A minibinder against the bacterial S23 ribosomal protein

The target was a bacterial protein annotated as S23 ribosomal protein, or possibly one domain of it. Its binding site was a largely helical surface with exposed hydrophobic side chains among charged ones.

Target sequence: MRCERLDVWKRSCRLSVEVYKNFAQCKDFGFKDQITRSSLSIASNIAEGLEKESDKEKVRFIEIARGSNAELITQTYIGIEIGYINKETGLAWIKELNEISRMLIGLKKNYA

Starting binder, 93 residues: SKESRQLVKSANEAHSGMAELLDYILKNDDYDNAEIIRLIKRYQALYSEFYQYGSKIDKRTGTLEFTKKQAAFLKRVLKKIGKTHKKLKKAIQ

This is the structural model for those sequences.
Amino acid sequence: MRCERLDVWKRSCRLSVEVYKNFAQCKDFGFKDQITRSSLSIASNIAEGLEKESDKEKVRFIEIARGSNAELITQTYIGIEIGYINKETGLAWIKELNEISRMLIGLKKNYA
Amino acid sequence: SKESRQLVKSANEAHSGMAELLDYILKNDDYDNAEIIRLIKRYQALYSEFYQYGSKIDKRTGTLEFTKKQAAFLKRVLKKIGKTHKKLKKAIQ
């Protein structure tokens, strides 16, 4: 259970690194802020859930992380459309985000 | 102006620094530490404060040109980002 949370957290962090690197030279500060914030929020909310002793609180932070995951998927599609994200790169991010979402759903089931 | 360009440059350096710290954290496997988690969240909040403020100015003017009052505020945010960055580097070892 803790290993599964560490794995999904590590994958979320790695994706956040990729998002940060892609936007290093982006001059659209609003989009840059929104997308980097969404990406890091996945990892940070998973980590905050790890600190909670209550199953109810763990589920709450997993749900917040899932919300950030959905936001990042949308932002990635928009980023592809407006030319801020290479299509092949952005589709790879979305595939990873769908896998992370499935892992978060699985983690949530562990907390009755 | 030169001051506005320097503030943006400093923010871009902080952006790159966060990517480096996240990469380092991934390599070390040492981050079920409550202090590291707290510092990451603090850094994110300060980072967003800078860019949300800058984004509003950019949308109004079409440039990233700051008044003296705006620049002073952003400098204070950057200082807090720097302090948080140093603490995070220490916590990672």
């Amino acid at each position: 259970m803790r290993c599964e949370r560490l794995d999904v957290w590590k994958r979320s962090c790695r994706l956040s690194v990729e998002v940060y690197k892609n936007f290093a030279q982006c001059k659209d500060f609003g989009f840059k802020d929104q997308i980097t914030r969404s990406s890091l929020s996945i990892a940070s909310n998973i980590a905050e859930g790890l600190e909670k002793e209550s199953d109810k609180e763990k589920v709450r932070f997993i749900e917040i992380a899932r919300g950030s995951n959905a936001e990042l998927i949308t932002q990635t599609y928009i980023g592809i459309e407006i030319g801020y994200i290479n299509k092949e790169t952005g589709l790879a991010w979305i595939k990873e985000l769908n896998e992370i979402s499935r892992m978060l759903i699985g983690l949530k089931k562990n907390y009755a | 102006s030169k001051e506005s360009r320097q503030l943006v440059k400093s923010a871009n350096e902080a952006h790159s620094g966060m990517a480096e710290l996240l990469d380092y954290i991934l390599k070390n496997d040492d981050y079920d530490n409550a202090e590291i988690i707290r510092l990451i969240k603090r850094y994110q909040a300060l980072y967003s404060e800078f860019y949300q403020y800058g984004s509003k100015i950019d949308k109004r003017t079409g440039t990233l040109e700051f008044t003296k009052k705006q620049a002073a505020f952003l400098k204070r945010v950057l200082k807090k980002i720097g302090k948080t960055h140093k603490k995070l580097k220490k916590a990672i070892q």

Binder helix 1 lay along target W9, C13, V17 and Y20, near the basic K10, R14 and K21. Binder helix 2 covered target F29, D33, L40 and A47. All structures and binding outcomes described here came from computation, and none was measured. Each mutant was made from the best design so far, called the parent.

1. The first mutant combined A19V and S48H. Binder A19, in helix 1, had grazed target V17, Y20 and K21, while binder S48, in helix 2, had hydrogen-bonded to target D33. Versus the parent, the mutant was predicted to bind about equally well, and it was not kept. The valine rested against target Y20 and K21, and the histidine hydrogen-bonded to target D33 and R37. These added contacts brought no evident net benefit.

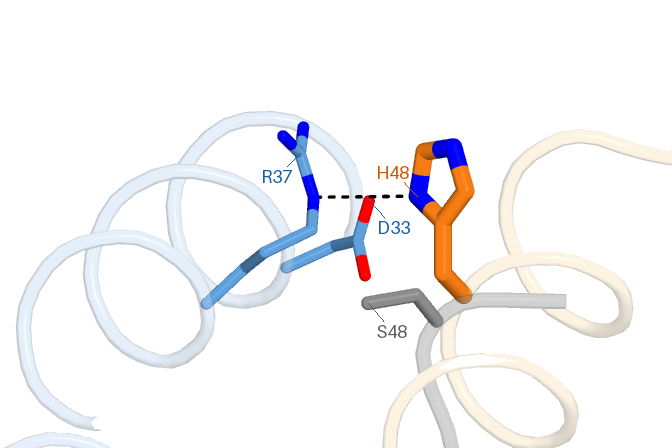
S48H beside target D33 and R37, with the old side chain gray, the new one orange and target residues blue. Each close-up shows one of several predicted models, with close polar atoms joined by dashes; the text goes by what most predictions agree on, which may be fewer bonds.

2. D32P changed a binder loop residue with no steady target contact, and Q44S shortened a helix 2 residue that had leaned on target L40. With both swaps introduced, predicted binding improved greatly, and the mutant became the parent. The proline sat against target W9, the serine made only glancing contact, and binder Y31 reached target L6 and L50. Proline may have stiffened the loop while offering the tryptophan a nonpolar ring, though the swaps were not separated.

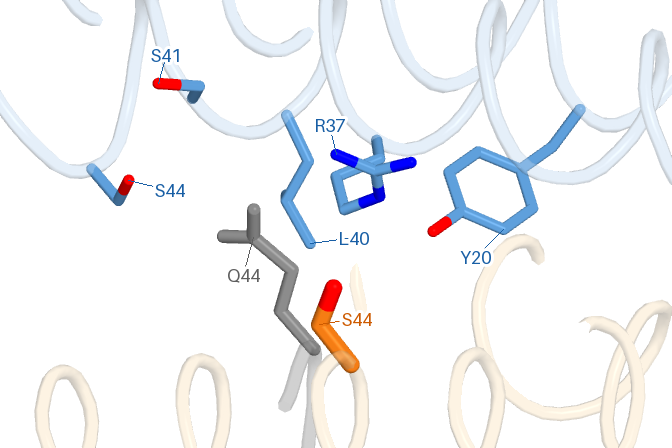
Q44S with target Y20, R37, L40, S41 and S44.

3. P32V replaced the binder proline lying against target W9, and R76K changed a helix 3 residue with no lasting target contact. When the binder took on both, its modelled engagement was severely impaired, and the parent stayed. Valine still met target W9, but binder Y31 lost that contact and binder L22 lost target C13. Removing proline's backbone constraint seemed the likelier cause, although R76K could not be excluded.

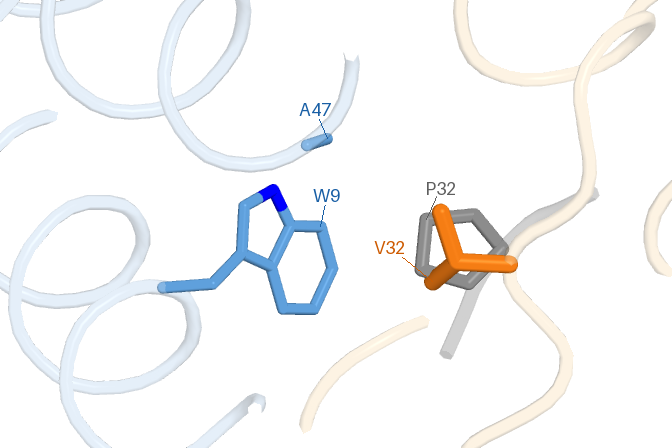
P32V with target W9 and A47.

4. A19L enlarged the binder alanine that had skimmed target V17, Y20 and K21. For this swap, predicted binding was far lower, and it was dropped. Leucine packed against all three, but binder H15, L22 and Y31 lost contacts with target F23, C13 and W9, respectively. Valine had been tolerated in mutant 1, so the longer leucine probably exceeded the available room and shifted the helix.

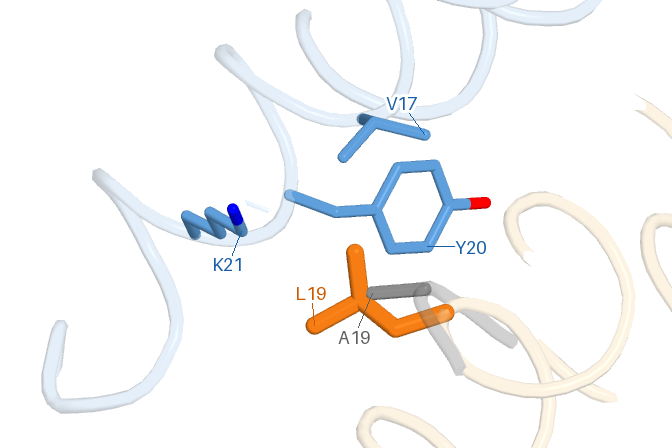
A19L with target V17, Y20 and K21.

5. M18G and L22E both altered binder helix 1, where the methionine had touched target Y20 and L40, and the leucine target C13, V17 and L40. The predicted outcome was a large loss of affinity, and the parent stood. The complex could not be modelled reliably, leaving the new contacts unknown. Glycine may have removed packing and loosened the helix, while glutamate would have brought a charge onto a nonpolar patch.

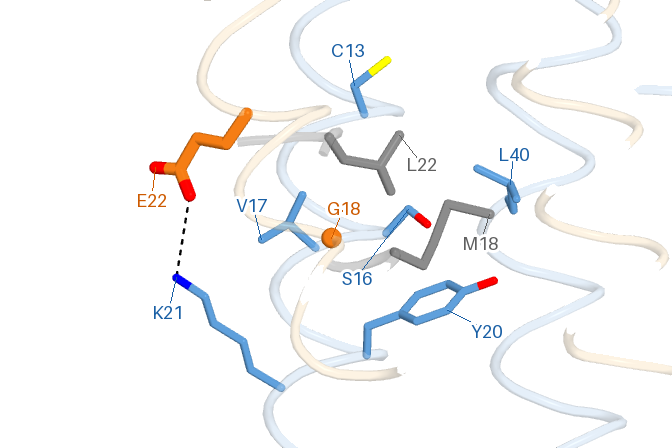
L22E and M18G with target C13, S16, V17, Y20, K21 and L40.

6. L22V, I25K and D30E came together. Binder L22 had covered target C13, V17 and L40, binder I25 had rested on target W9, and binder D30 had brushed target R2 and L6. Computed binding went down sharply, and none was kept. No dependable bound arrangement emerged. A shorter side chain at 22 and a charged one at 25 plausibly eroded hydrophobic packing, but their shares were unresolved.

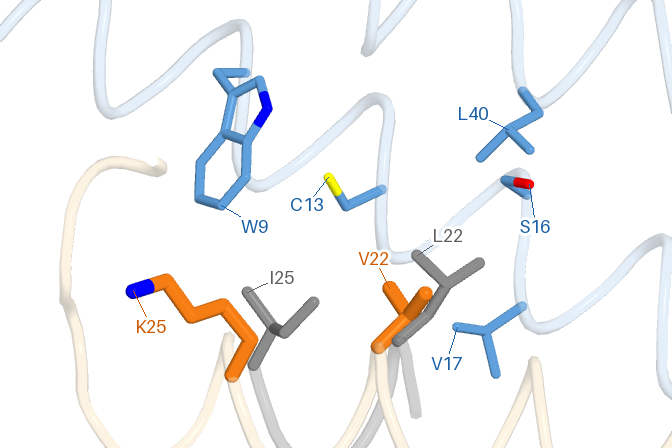
L22V and I25K with target W9, C13, S16, V17 and L40.

7. D23E lengthened an acidic residue in binder helix 1 that had touched target V17 and formed salt bridges with target R14 and K21. Versus the parent, it was predicted to bind better and was carried forward. Glutamate kept the target V17 and K21 contacts, without the R14 bridge in this model, and binder P32 gained target A47. The extra reach may have eased the fit, but the contacts did not clearly explain the gain.

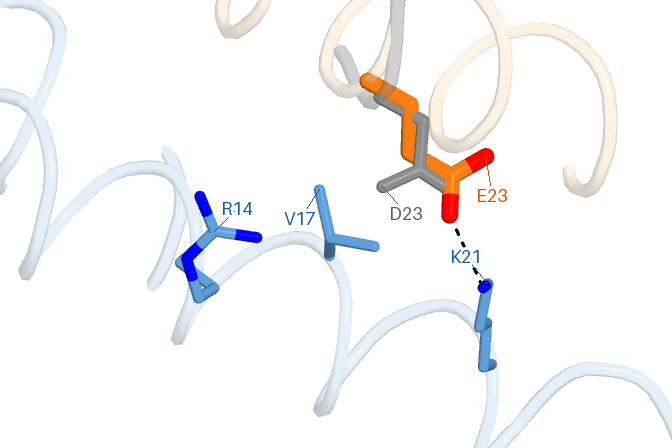
D23E with target R14, V17 and K21.

8. D30I replaced a binder loop aspartate at the fringe of target R2, L6 and W9. Once it was introduced, predicted binding improved, giving a new parent. Isoleucine only grazed target W9. Neighboring binder Y31 exchanged its packing against target L6 and L50 for a hydrogen bond to target E51, so the benefit may have been indirect, through the loop's shape.

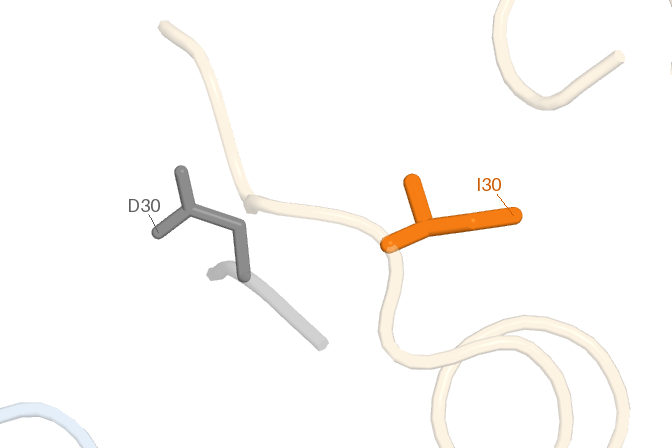
D30I, with the old binder laid onto the new pose and no target residue near enough to draw.

9. K27D in binder helix 1 and D58Q in helix 2 changed two residues that had lacked steady target partners. With this pair, the binder's modelled engagement was enhanced, and both were kept. The aspartate formed a salt bridge with target R14, the glutamine hydrogen-bonded to the backbone of target K27 and F29, and binder F50 closed onto target F29. Either the better charge match or the new hold on the target backbone could have been responsible.

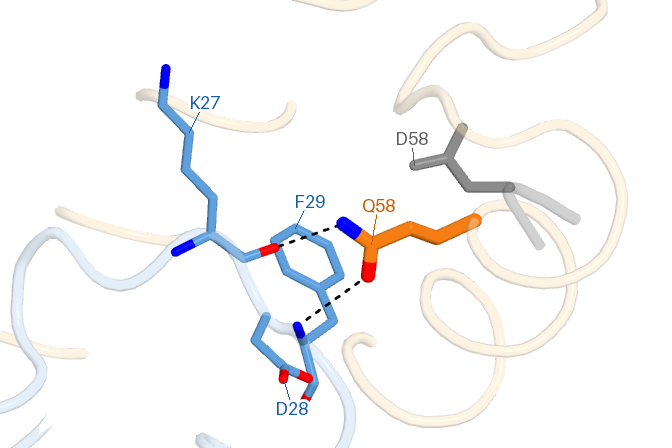
D58Q with target K27, D28 and F29.

10. M18L was paired with S44Q. Binder M18 had lain against target Y20 and L40, while binder S44 had scarcely reached target L40. For this pair, predicted binding was roughly steady, and the parent remained. Leucine kept only target Y20, while glutamine packed against target R37 and L40. Binder F50 lost target F29 and binder Y51 lost target D33, so gains and losses may have cancelled.

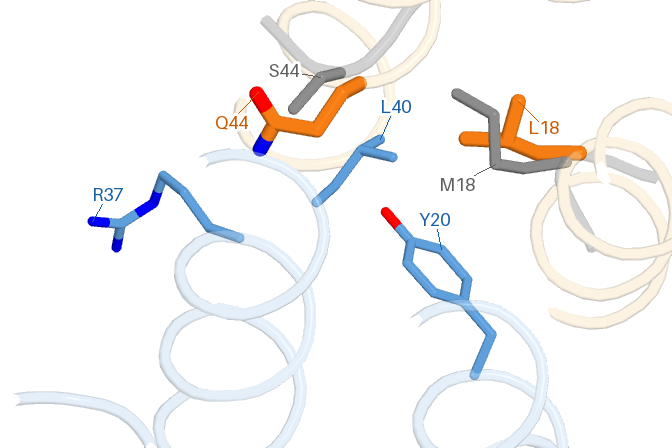
S44Q and M18L with target Y20, R37 and L40.

11. L22Y and I37Y placed aromatic rings where binder L22 had met target C13, V17 and L40, and where binder I37, in helix 2, had met target A47. The prediction was a large loss of affinity, and both were discarded. Binder Y22 touched target S16 and L40, leaving C13 and V17, while binder Y37 touched target A47 and E51. Binder I40 also came away from target L40. Tyrosine was probably too bulky at 22, though either swap could have contributed.

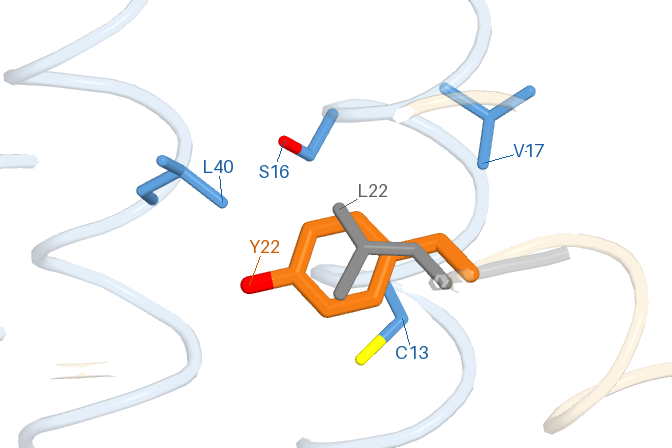
L22Y with target C13, S16, V17 and L40.

12. This mutant carried E23D, Q58M and L64R. In the parent, binder E23 had touched target V17 and bridged to both R14 and K21, binder Q58 had bonded to the target backbone, and binder loop residue L64 had rested on target F29. Computed binding went down, and the parent was retained. Aspartate lost the bridge to target R14, methionine lost the backbone bonds, and arginine, still on target F29, put a positive charge near target K27. Each was a plausible cost.

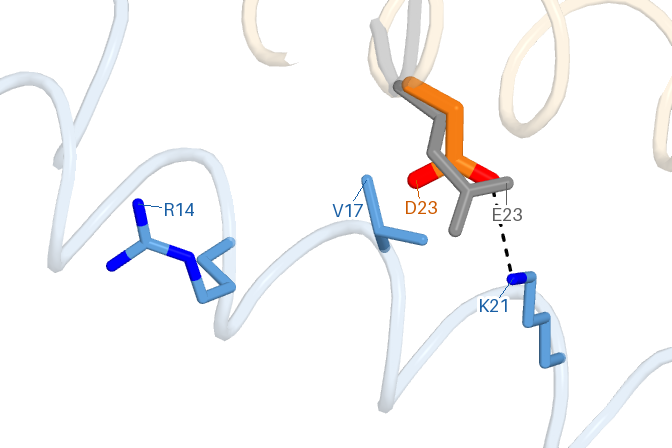
E23D with target R14, V17 and K21.

13. A11I enlarged a binder helix 1 alanine that had made no consistent target contact. Versus the parent, it was expected to bind about as well, and it was not adopted. Isoleucine just brushed target F29, probably burying too little surface to matter.

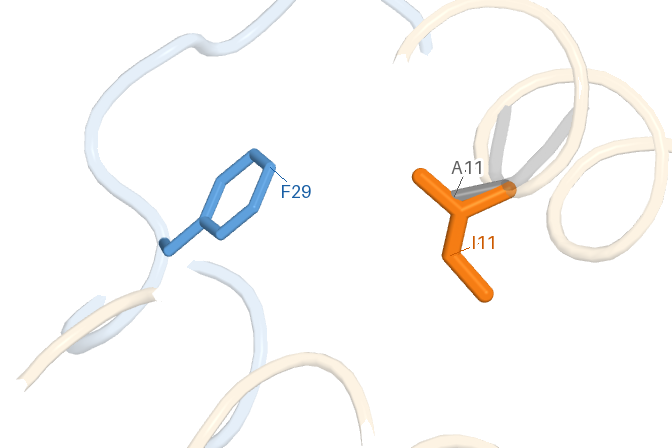
A11I with target F29.

14. L26F replaced a binder helix 1 leucine seated among target K10, C13 and R14. With phenylalanine introduced, predicted binding weakened greatly, and the swap was rejected. The ring kept target K10 and R14 but lost C13. Binder E23 and D27 both lost their salt bridges to target R14, and binder L22 lost target V17, suggesting that the ring disturbed the fit around it.

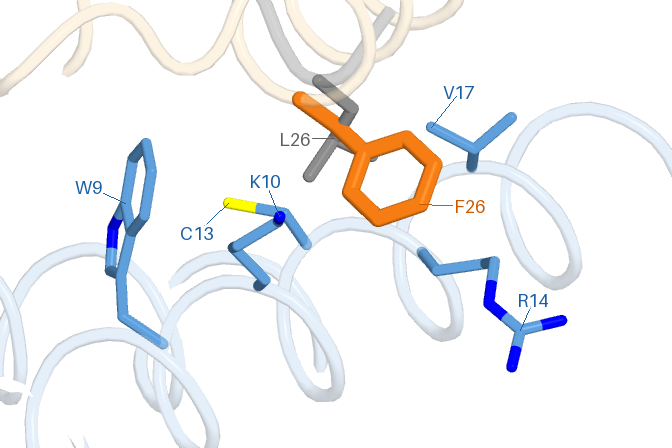
L26F with target W9, K10, C13, R14 and V17.

15. M18L and S44Q returned with Y47L. Binder M18 had contacted target Y20 and L40, binder S44 had grazed target L40, and binder Y47, in helix 2, had lightly touched target Y20, K32, D33 and T36. When the binder took on all three, its modelled engagement was enhanced, making this the parent. Binder L18 and Q44 packed as in mutant 10, and binder L47 only skimmed target Y20. Because the other two swaps together had been neutral on the same parent, the gain pointed to Y47L in this combination. Leucine may have relieved crowding, but its contacts did not establish why it helped.

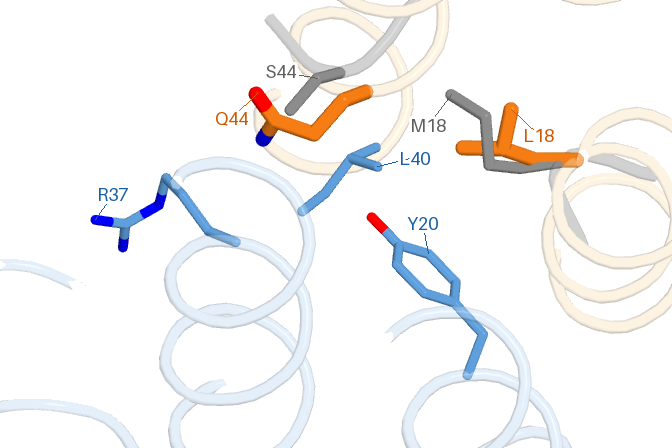
M18L and S44Q with target Y20, R37 and L40.

16. A19W, L22V and Q44Y were combined. Binder A19 had lightly touched target V17, Y20 and K21, binder L22 had covered target C13, V17 and L40, and binder Q44 had lain along target R37 and L40. For this set, predicted binding was far lower, and the parent stayed. Tryptophan pressed against all three of alanine's neighbors, valine lost target L40, and tyrosine added a hydrogen bond to target S44. Farther away, binder F50 and Q58 lost contacts with target F29. Excess bulk at 19 and short reach at 22 would fit mutants 4 and 6, although no swap was isolated here.

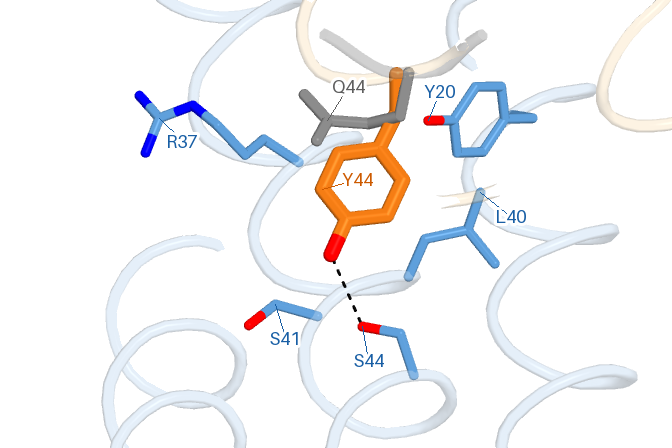
Q44Y with target Y20, R37, L40, S41 and S44.

The best design was mutant 15, which had a confidently modelled interface and was predicted to bind far better than the start. It carried M18L, D23E, K27D, D30I, D32P, Y47L and D58Q, with binder position 44 back at its starting glutamine.

Final binder: SKESRQLVKSANEAHSGLAELLEYILDNDIYPNAEIIRLIKRYQALLSEFYQYGSKIQKRTGTLEFTKKQAAFLKRVLKKIGKTHKKLKKAIQ

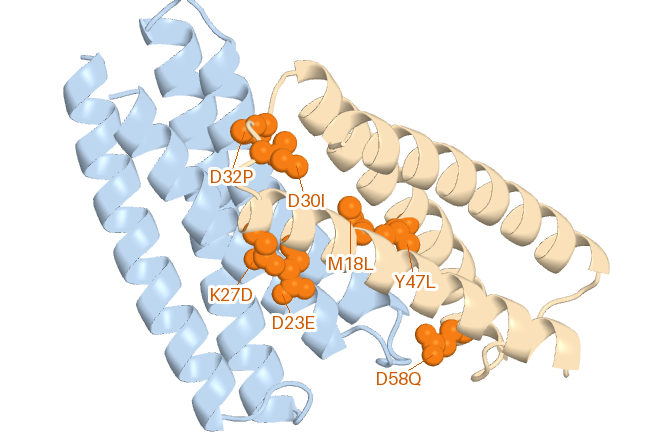
The whole final complex, with the target pale blue, the binder pale orange and side chains that differ from the start as orange spheres.

The predictions favored a center of medium-sized aliphatic side chains: binder L22 and L26 around target C13, binder I25 on target W9, and leucine or methionine at binder 18 against target Y20. Beside it, they favored acidic binder E23 and D27 facing target K21 and R14. At one end, the preferred binder loop held I30 and P32, with the proline against target W9. At the other, binder V8, F50, Y51 and L64 surrounded target F29, while the amide of binder Q58 bonded to the nearby target backbone. Leucine was preferred to tyrosine at binder 47 alongside L18 and Q44. Binder N12, H15 and K41 supplied polar contacts but were never varied, and several other preferences rested on combined swaps.

The predictions disfavored large side chains at binder 19 and phenylalanine at 26. They also went against every mutant that replaced binder L22 or P32, and the one that put arginine near target K27. Added contacts alone were a poor guide, since bulkier residues often gained them locally while others were lost across the interface.